# Antibody substitutions at the surface of a FlgD Ig-like domain

The target is a bacterial FlgD Ig-like domain-containing protein.

Target sequence: MKRYAWAVLGLGLRAAGAAVSGAWGQTPPPVVELKQNYPNPFNPATTIPFALSGELFANGHRPRVTLKIYNVLAQLVVVPILQGTGEPLDNLELTCSSPSGCAYSAYWDGNVPRTGEQAASGVYLYQLTVDGRRYTKKMIVMK

Starting antibody Fv, numbered sequentially along each chain: VH: QVQLQESGPGLVKPSETLSLTCTVSGGSISSSNYSWTWIRQSPGKGLEWIGHIYSSGRTNYNPSLKSRLTISIDTSKTQFSLKLSSVTAADTAIYYCVRASQNLHLDIWGQGTMVTVSS VL: DIQMTQSPSSLSASVGDRVTITCQASQDISDFLNWYQQKPGKAPKLLIYDATKLQTGVPSRFSGSGSGTDFTFTISSLQPEDIATYFCQHGLGLPYAFGGGTKVEIK

The two are predicted to dock like this:
Amino acid sequence: MKRYAWAVLGLGLRAAGAAVSGAWGQTPPPVVELKQNYPNPFNPATTIPFALSGELFANGHRPRVTLKIYNVLAQLVVVPILQGTGEPLDNLELTCSSPSGCAYSAYWDGNVPRTGEQAASGVYLYQLTVDGRRYTKKMIVMK
Amino acid sequence: QVQLQESGPGLVKPSETLSLTCTVSGGSISSSNYSWTWIRQSPGKGLEWIGHIYSSGRTNYNPSLKSRLTISIDTSKTQFSLKLSSVTAADTAIYYCVRASQNLHLDIWGQGTMVTVSS
Amino acid sequence: DIQMTQSPSSLSASVGDRVTITCQASQDISDFLNWYQQKPGKAPKLLIYDATKLQTGVPSRFSGSGSGTDFTFTISSLQPEDIATYFCQHGLGLPYAFGGGTKVEIK
Repeated sequence: MKRYAWAVLGLGLRAAGAAVSGAWGQTPPPVVELKQNYPNPFNPATTIPFALSGELFANGHRPRVTLKIYNVLAQLVVVPILQGTGEPLDNLELTCSSPSGCAYSAYWDGNVPRTGEQAASGVYLYQLTVDGRRYTKKMIVMK
Repeated sequence: QVQLQESGPGLVKPSETLSLTCTVSGGSISSSNYSWTWIRQSPGKGLEWIGHIYSSGRTNYNPSLKSRLTISIDTSKTQFSLKLSSVTAADTAIYYCVRASQNLHLDIWGQGTMVTVSS
Repeated sequence: DIQMTQSPSSLSASVGDRVTITCQASQDISDFLNWYQQKPGKAPKLLIYDATKLQTGVPSRFSGSGSGTDFTFTISSLQPEDIATYFCQHGLGLPYAFGGGTKVEIK
């Protein structure tokens, strides 16, 4: 109930998923939140924060998460790592012990594995996939 | 009951290499859930993150130290290490090895070891 | 780089007092802020992670609040064993940084 109360005051209220009780309001907190990378613009490295709500972990479920970075031609540039574990975010199962959900971050050092070179200046897209659902934002490399 | 313990010389001469080892007991160092971290503390600078290493061997370093810094891991010995070259008096500090989880939750600390840089 | 500014640098309070320490980040760090206690001669100990979450085994008189740039650490009723220096630390991304610390003493 307290999450719903602050959501009404700040961000609105929550999802209307399958027969969900108590999850009413204007704009409930998103189940998956892909956040703006930091720094942005960046050179050479950036952090990509995201958050998963506790309902994604219900009944012991471990959501599968992928994060891919593309150039403006939709070519895959890199799959960054999850900070804290160092594992690439490539269909990676995540865990969360908090009922309210967990915050995560990915890291990209700016290297392009295919070429072995640093990413060129320009606009890049990063796409988070959580259990098949996709979320996209853009970021700026500025050398 | 994972425990971390620093070891190495307490006195290092200027311009030489500071070398420390952290021994991890009561658990494995091979888990992908953690990074293995060096933190130092000095009276003038407080707590400073030096860098960390994952079981894969991947490292991240504090940019201020990166040119002089090597962190290594040996999973068969359950150890990770720190080498800091070309030391000066500014490198005098207590050095801690620390287990970190996501968002740099520094949840298990060694006791710390004092390293003095002096001629 | 993200700078962490703690206030006050030191304080004295009586047993049973409510103690409040603040930490300010130079930019938005969401909830990626951790609090540590360091008793004299000892290594730091994690008390609060991700701004508000209490580490296992930590007494409930310790709490944290805030998000974004402004964070507060509270001891609801100061005990003699709480004499220590307290540090905040951001976990948003590289490079990581700590606050300058707050030394807590008993009057």

All structures and effects here are computed predictions, with no laboratory measurement behind them.

## The heavy-chain loops

The first mutant, heavy-chain (HC) S32G + S101D, is predicted to bind far more tightly than the start and becomes the incumbent. In CDR-H1, HC S32 rests against target E87, whereas glycine only brushes target T85 and E87. In CDR-H3, HC 101 grazes target G84 before and after.

The clearer changes lie elsewhere. HC S35 and HC Y54 gain hydrogen bonds to the target backbone at G84 and Q83, respectively, and HC Y54 shifts its packing from G84 to Q83. Light-chain (LC) L94 and Y96 lose their contacts with target Y107 and Q83. A better seat on the target's Q83–E87 loop may explain the gain, but this pair alone cannot assign the credit.

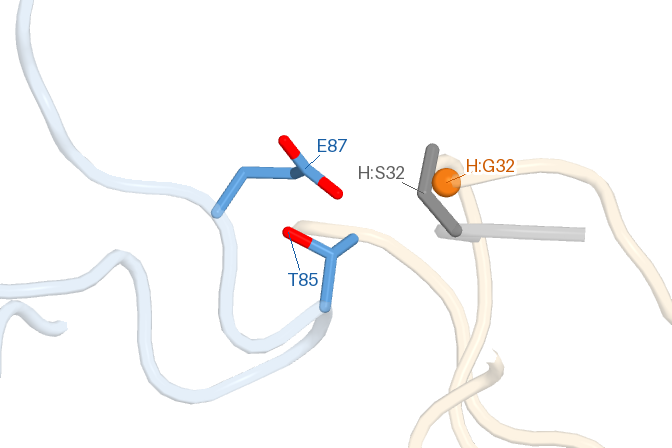
HC S32G beside target T85 and E87, with the old side chain gray, the new one orange and target residues blue. Each close-up shows one of several predicted models, with close polar atoms joined by dashes; the description keeps to bonds found in a majority of the models.

HC Y54K is predicted to weaken binding greatly. This CDR-H2 tyrosine lies across target I81, Q83, T85 and G86 and hydrogen-bonds to the Q83 backbone. With lysine, the antibody cannot be placed reliably. A flexible, charged chain is probably a poor replacement for a broad ring tipped with a hydroxyl.

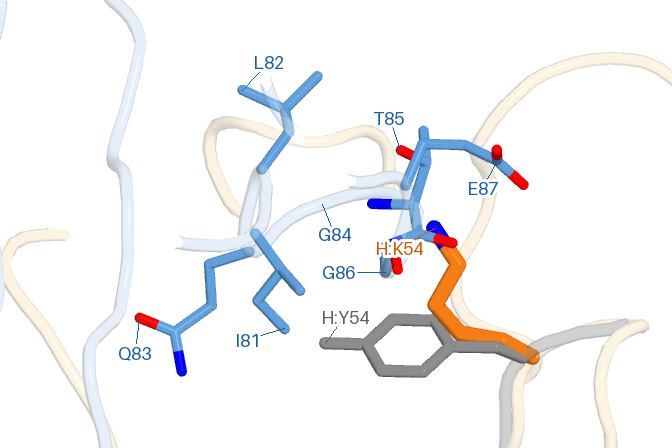
HC Y54K laid onto the incumbent's pose, with target I81 through E87.

With HC Y54I + LC Y49F, the modelled interface deteriorates sharply. The isoleucine meets target T85 and E87 but lacks the tyrosine's hold on I81 and Q83, and HC S35 loses its main-chain pairing with target G84. LC 49 leans on target S98 with either ring, so I suspect the HC substitution, although it is not isolated.

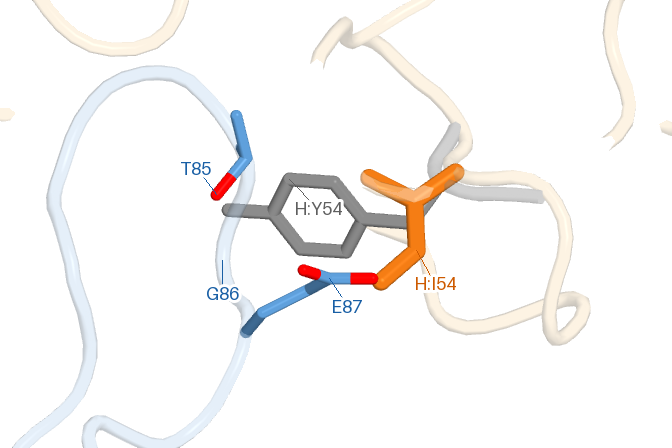
HC Y54I near target T85, G86 and E87, with the old binder laid onto the new pose.

HC Y34D + N103F is predicted to impair binding severely. HC Y34 only skims target G84 and T85, while HC N103 nestles against target C102 and Y104 and hydrogen-bonds to the A103 backbone. The mutant has no dependable binding geometry, so either the added charge or the added bulk could be responsible.

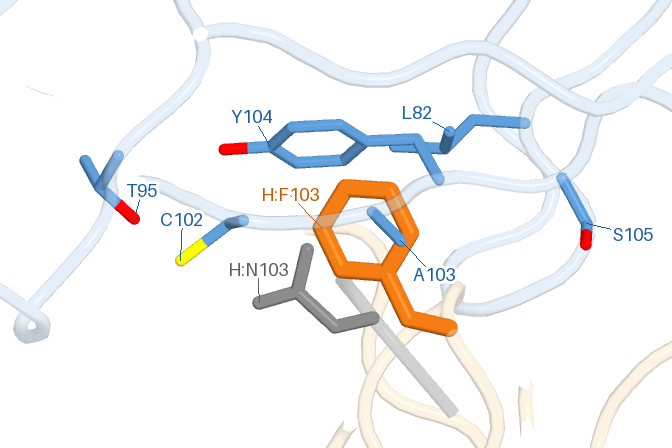
HC N103F laid onto the incumbent's pose, with target L82, T95 and C102 through S105.

HC A100V is predicted to strengthen binding and is carried forward. Both side chains scarcely reach target G84. Elsewhere, LC Y96 regains its hydrogen bond to target Q83, while HC L104 leaves target G84 and LC D50 loses its bond to the target A103 backbone. The branched valine may steady the base of CDR-H3, but the contacts do not explain the gain.

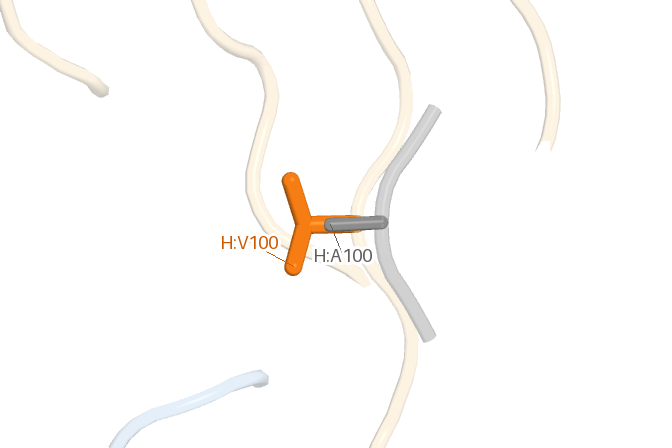
HC A100V, with no target residue close enough to be drawn.

HC S35R is predicted to bind far more weakly than the new incumbent. The serine residue hydrogen-bonds to the backbone of target G84, including a main-chain to main-chain link, and the mutant finds no convincing placement. Such a close approach probably leaves little room for a larger, charged side chain.

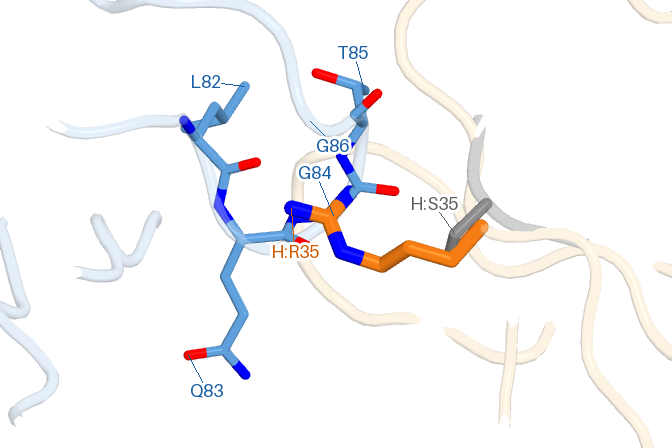
HC S35R laid onto the incumbent's pose, with target L82 through G86.

For HC D101Q + N103F, predicted binding is much weaker. HC D101 hardly meets target G84, whereas HC N103 engages the target's C102–Y104 strand, and the mutant's pose is too uncertain to read. Phenylalanine at HC 103 is shared with the earlier HC Y34D pair, which makes it a suspect without clearing either partner.

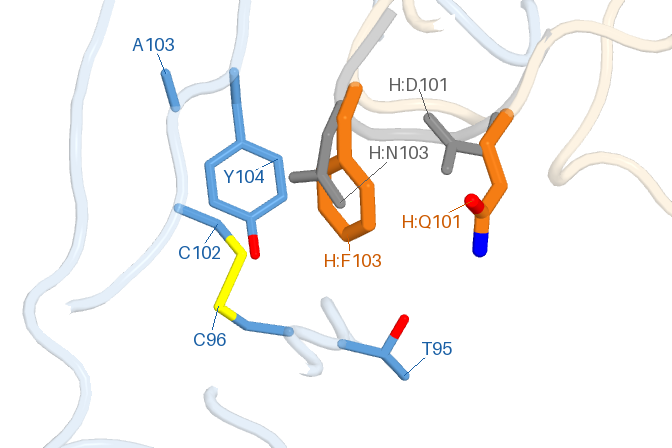
HC D101Q + N103F laid onto the incumbent's pose, with target T95, C96, C102, A103 and Y104.

## CDR-L3 and CDR-H3

LC G93V leaves predicted binding about the same and is not kept. Glycine lightly touches target T47 and Q83, while valine settles against target Y38. LC Y49 gains a hydrogen bond to target S98, but LC Y96 loses its bond to target Q83, so the changes may cancel.

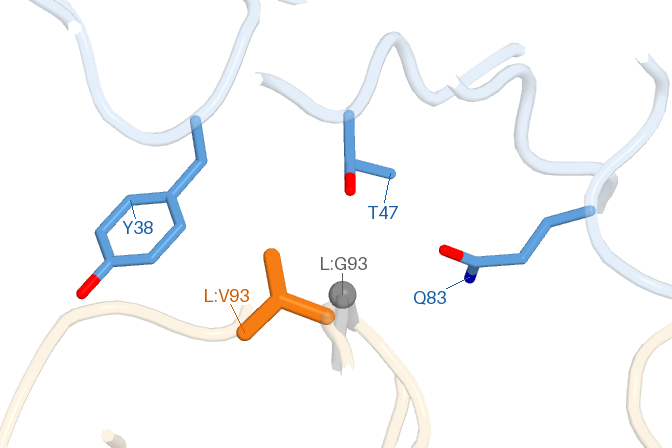
LC G93V with target Y38, T47 and Q83.

The modelled interface also holds level with HC N103I, and the incumbent stays. Isoleucine preserves the packing against target C102 and Y104 but gives up the hydrogen bond to the A103 backbone. LC D50 now bonds to that backbone, and the LC G91 main chain to target Q83. Meanwhile, HC Q102 leaves target Y104 and LC D31 loses its salt bridge to target K35. The asparagine's bond appears replaceable, so any trouble with phenylalanine here more likely reflects size or shape than lost polarity.

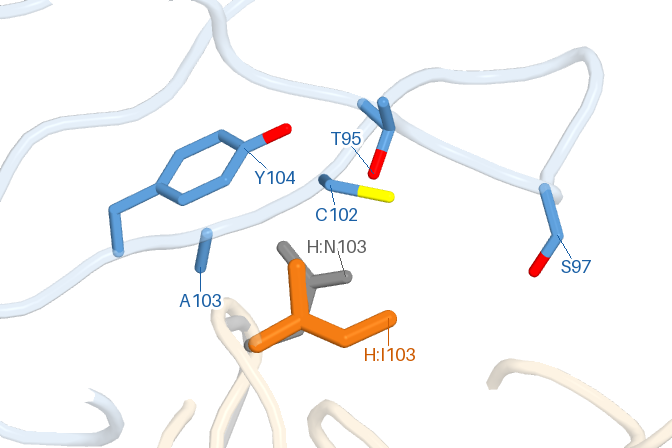
HC N103I with target T95, S97, C102, A103 and Y104.

## Around the target's Q83–E87 loop

The reversion HC G32S makes no appreciable difference to predicted binding, so glycine remains. Its glancing contacts with target T85 and E87 give way to a serine with no consistent partner. This points to HC S101D as the likelier source of the first gain, although the background now also contains HC V100.

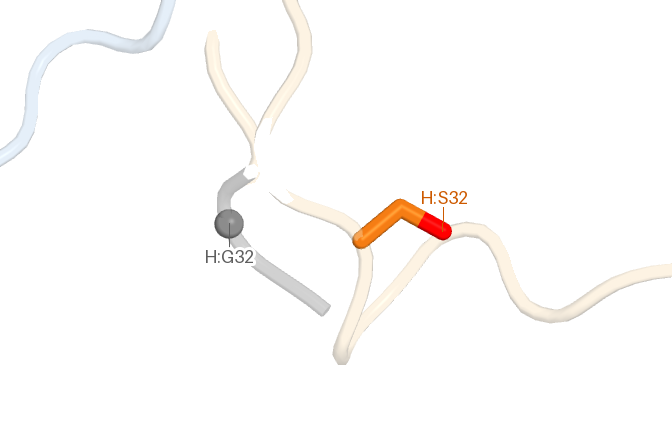
HC G32S, with the old binder laid onto the new pose and no target residue close enough to be drawn.

HC S35D is predicted to impair binding greatly. Where serine holds the target G84 backbone, aspartate yields no trustworthy complex. Both charges have now fared badly here, suggesting that the site needs a small, neutral residue.

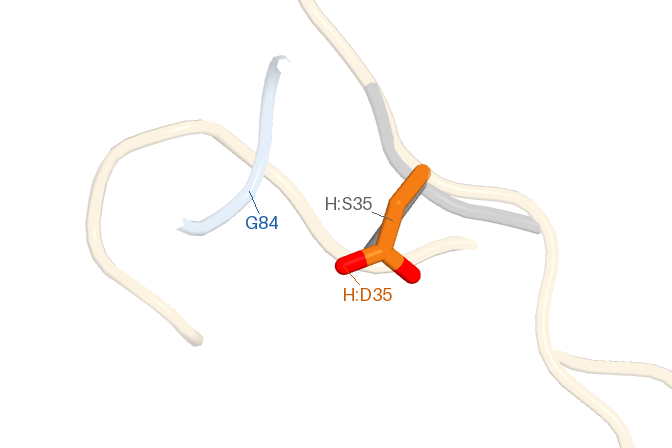
HC S35D with target G84.

HC Y54D + V100L is predicted to bind far more weakly. It removes the ring that covers target I81, Q83, T85 and G86 and enlarges a residue at the fringe of target G84, and no reliable pose emerges. Losing the tyrosine could suffice, given the lysine result, so leucine's own effect is unknown.

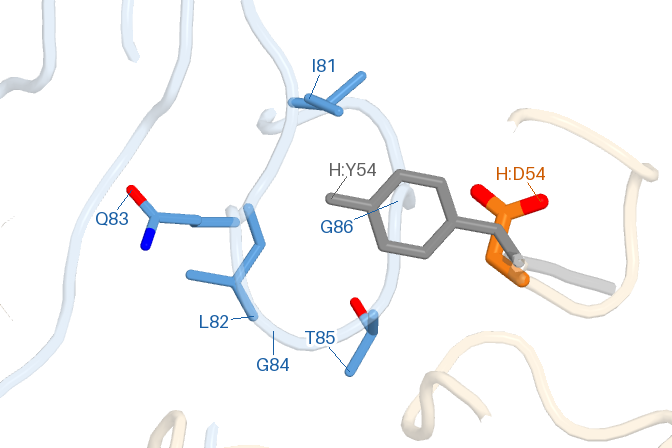
HC Y54D laid onto the incumbent's pose, with target I81 through G86.

## CDR-L3 and the neighbouring heavy chain

The modelled interface deteriorates with LC L92I + L94D. LC 92 moves from target Y38 and P49 to T47, and LC 94 trades its packing against target Y107 for a faint touch on Q83. HC Y54 and LC Y96 both lose their hold on target Q83. New hydrogen bonds from LC Y49 to target S98 and from the LC G93 backbone to target Q83 apparently do not compensate. Aspartate is a poor partner for an aromatic face, though either substitution could contribute.

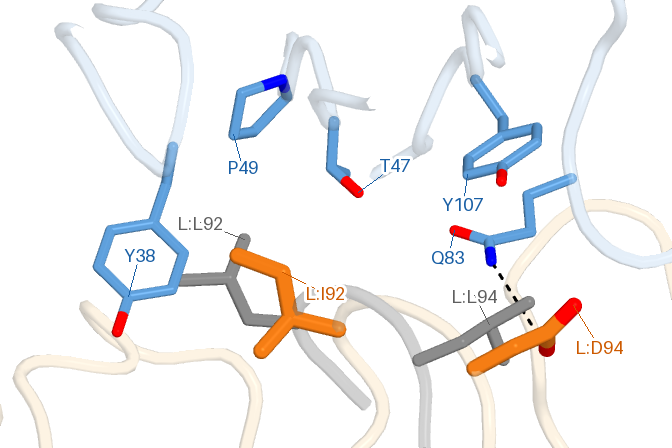
LC L92I + L94D with target Y38, T47, P49, Q83 and Y107.

HC L104F is predicted to weaken binding. Leucine sits against target Q83, whereas the larger ring rests on target A103. Hydrogen bonds appear from HC Q102 to target E87 and from LC Y49 to target S98, so I infer that a snug fit around Q83 matters more than these additions.

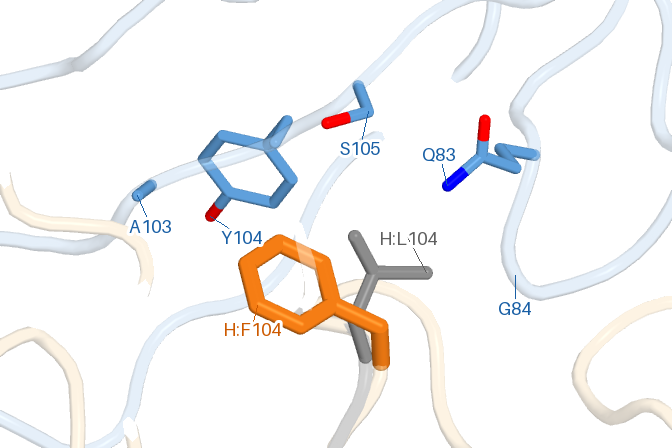
HC L104F with target Q83, G84, A103, Y104 and S105.

LC P95L is predicted to improve binding and joins the incumbent. Neither residue makes lasting contact with the target, but target Q83 switches its hydrogen bond from LC Y96 to the LC G93 backbone. Proline restricts the main chain, so removing it may let CDR-L3 settle more favorably.

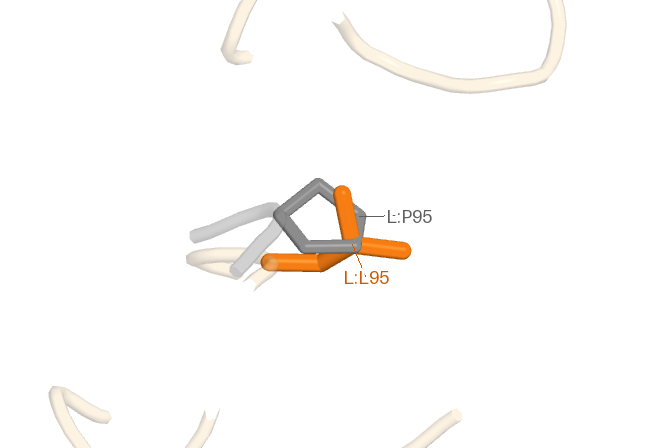
LC P95L, with no target residue close enough to be drawn.

Against that incumbent, HC N33D + Y54T is predicted to bind far more weakly. HC 33 goes from grazing target T85 to a salt bridge with target R62. The threonine, however, reaches only target G86 and E87, abandoning I81 and Q83. New packing appears at target G84, T85 and P88, but the main-chain bonds from HC G32 to target T85 and from HC S35 to target G84 disappear, as does the contact of HC N103 with target Y104. The loop seems to slip out of register, plausibly for want of the tyrosine.

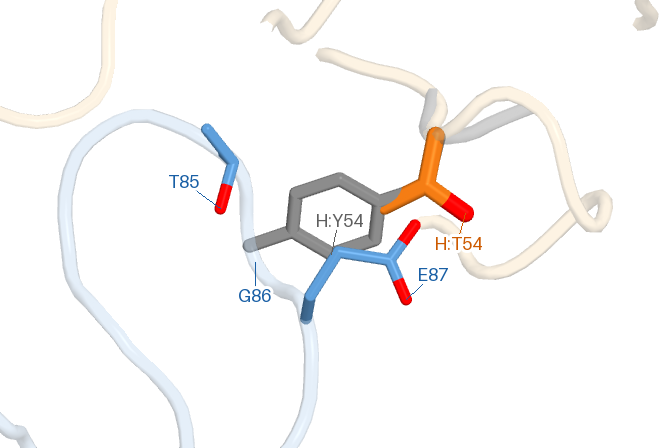
HC Y54T near target T85, G86 and E87, with the old binder laid onto the new pose.

LC L92Y leaves predicted binding essentially unchanged and is not adopted. In this incumbent, leucine only skims target Y38 and P49, while tyrosine lies firmly against both. The contacts do not explain why that fuller packing brings no benefit.

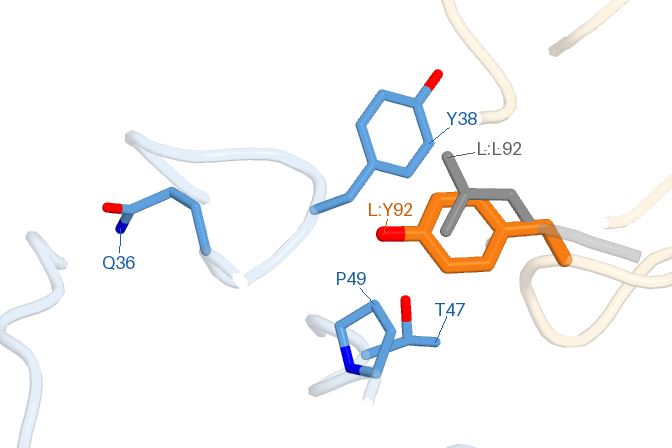
LC L92Y with target Q36, Y38, T47 and P49.

## The whole interface

The best design carries HC S32G + A100V + S101D and LC P95L. Its interface is confidently modelled, and it is predicted to bind far more tightly than the start.

Final sequence: VH: QVQLQESGPGLVKPSETLSLTCTVSGGSISSGNYSWTWIRQSPGKGLEWIGHIYSSGRTNYNPSLKSRLTISIDTSKTQFSLKLSSVTAADTAIYYCVRVDQNLHLDIWGQGTMVTVSS VL: DIQMTQSPSSLSASVGDRVTITCQASQDISDFLNWYQQKPGKAPKLLIYDATKLQTGVPSRFSGSGSGTDFTFTISSLQPEDIATYFCQHGLGLLYAFGGGTKVEIK

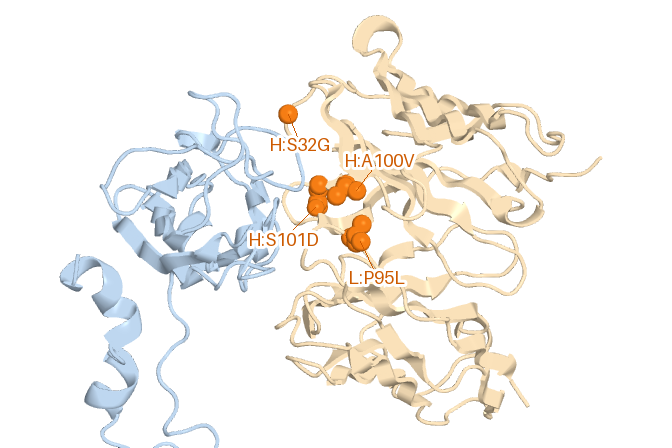
The final complex, with the target pale blue, the binder pale orange and side chains that differ from the start as orange spheres.

Above all, the predictions favor a close fit to the target's I81–E87 loop. That means tyrosine at HC 54 for packing and a hydrogen bond to the backbone, a small neutral serine at HC 35 against target G84, and leucine at HC 104 against target Q83.

Beside this core, HC Q102 packs among target L82, T85, L94 and Y104 and bonds to E93 and T95, while HC 103 accepts asparagine or isoleucine. The model also places LC I2 and Q27 on target Y38, LC F32 on target P49 and A103, and LC L94 on target Y107. Salt bridges join HC R58 to target D109 and LC D31 to target K35. Most of these supporting positions are untested.

The predicted gains come from positions with little or no side-chain contact, probably through loop shape. They favor valine at HC 100, leucine at LC 95 and, most likely, aspartate at HC 101. Extra packing on target Y38 brings no predicted benefit. The predictions argue against replacing HC Y54, placing a charge at HC 35 or putting phenylalanine at HC 104. Less certainly, because they appear only in pairs, phenylalanine at HC 103 and aspartate at LC 94 are also disfavored.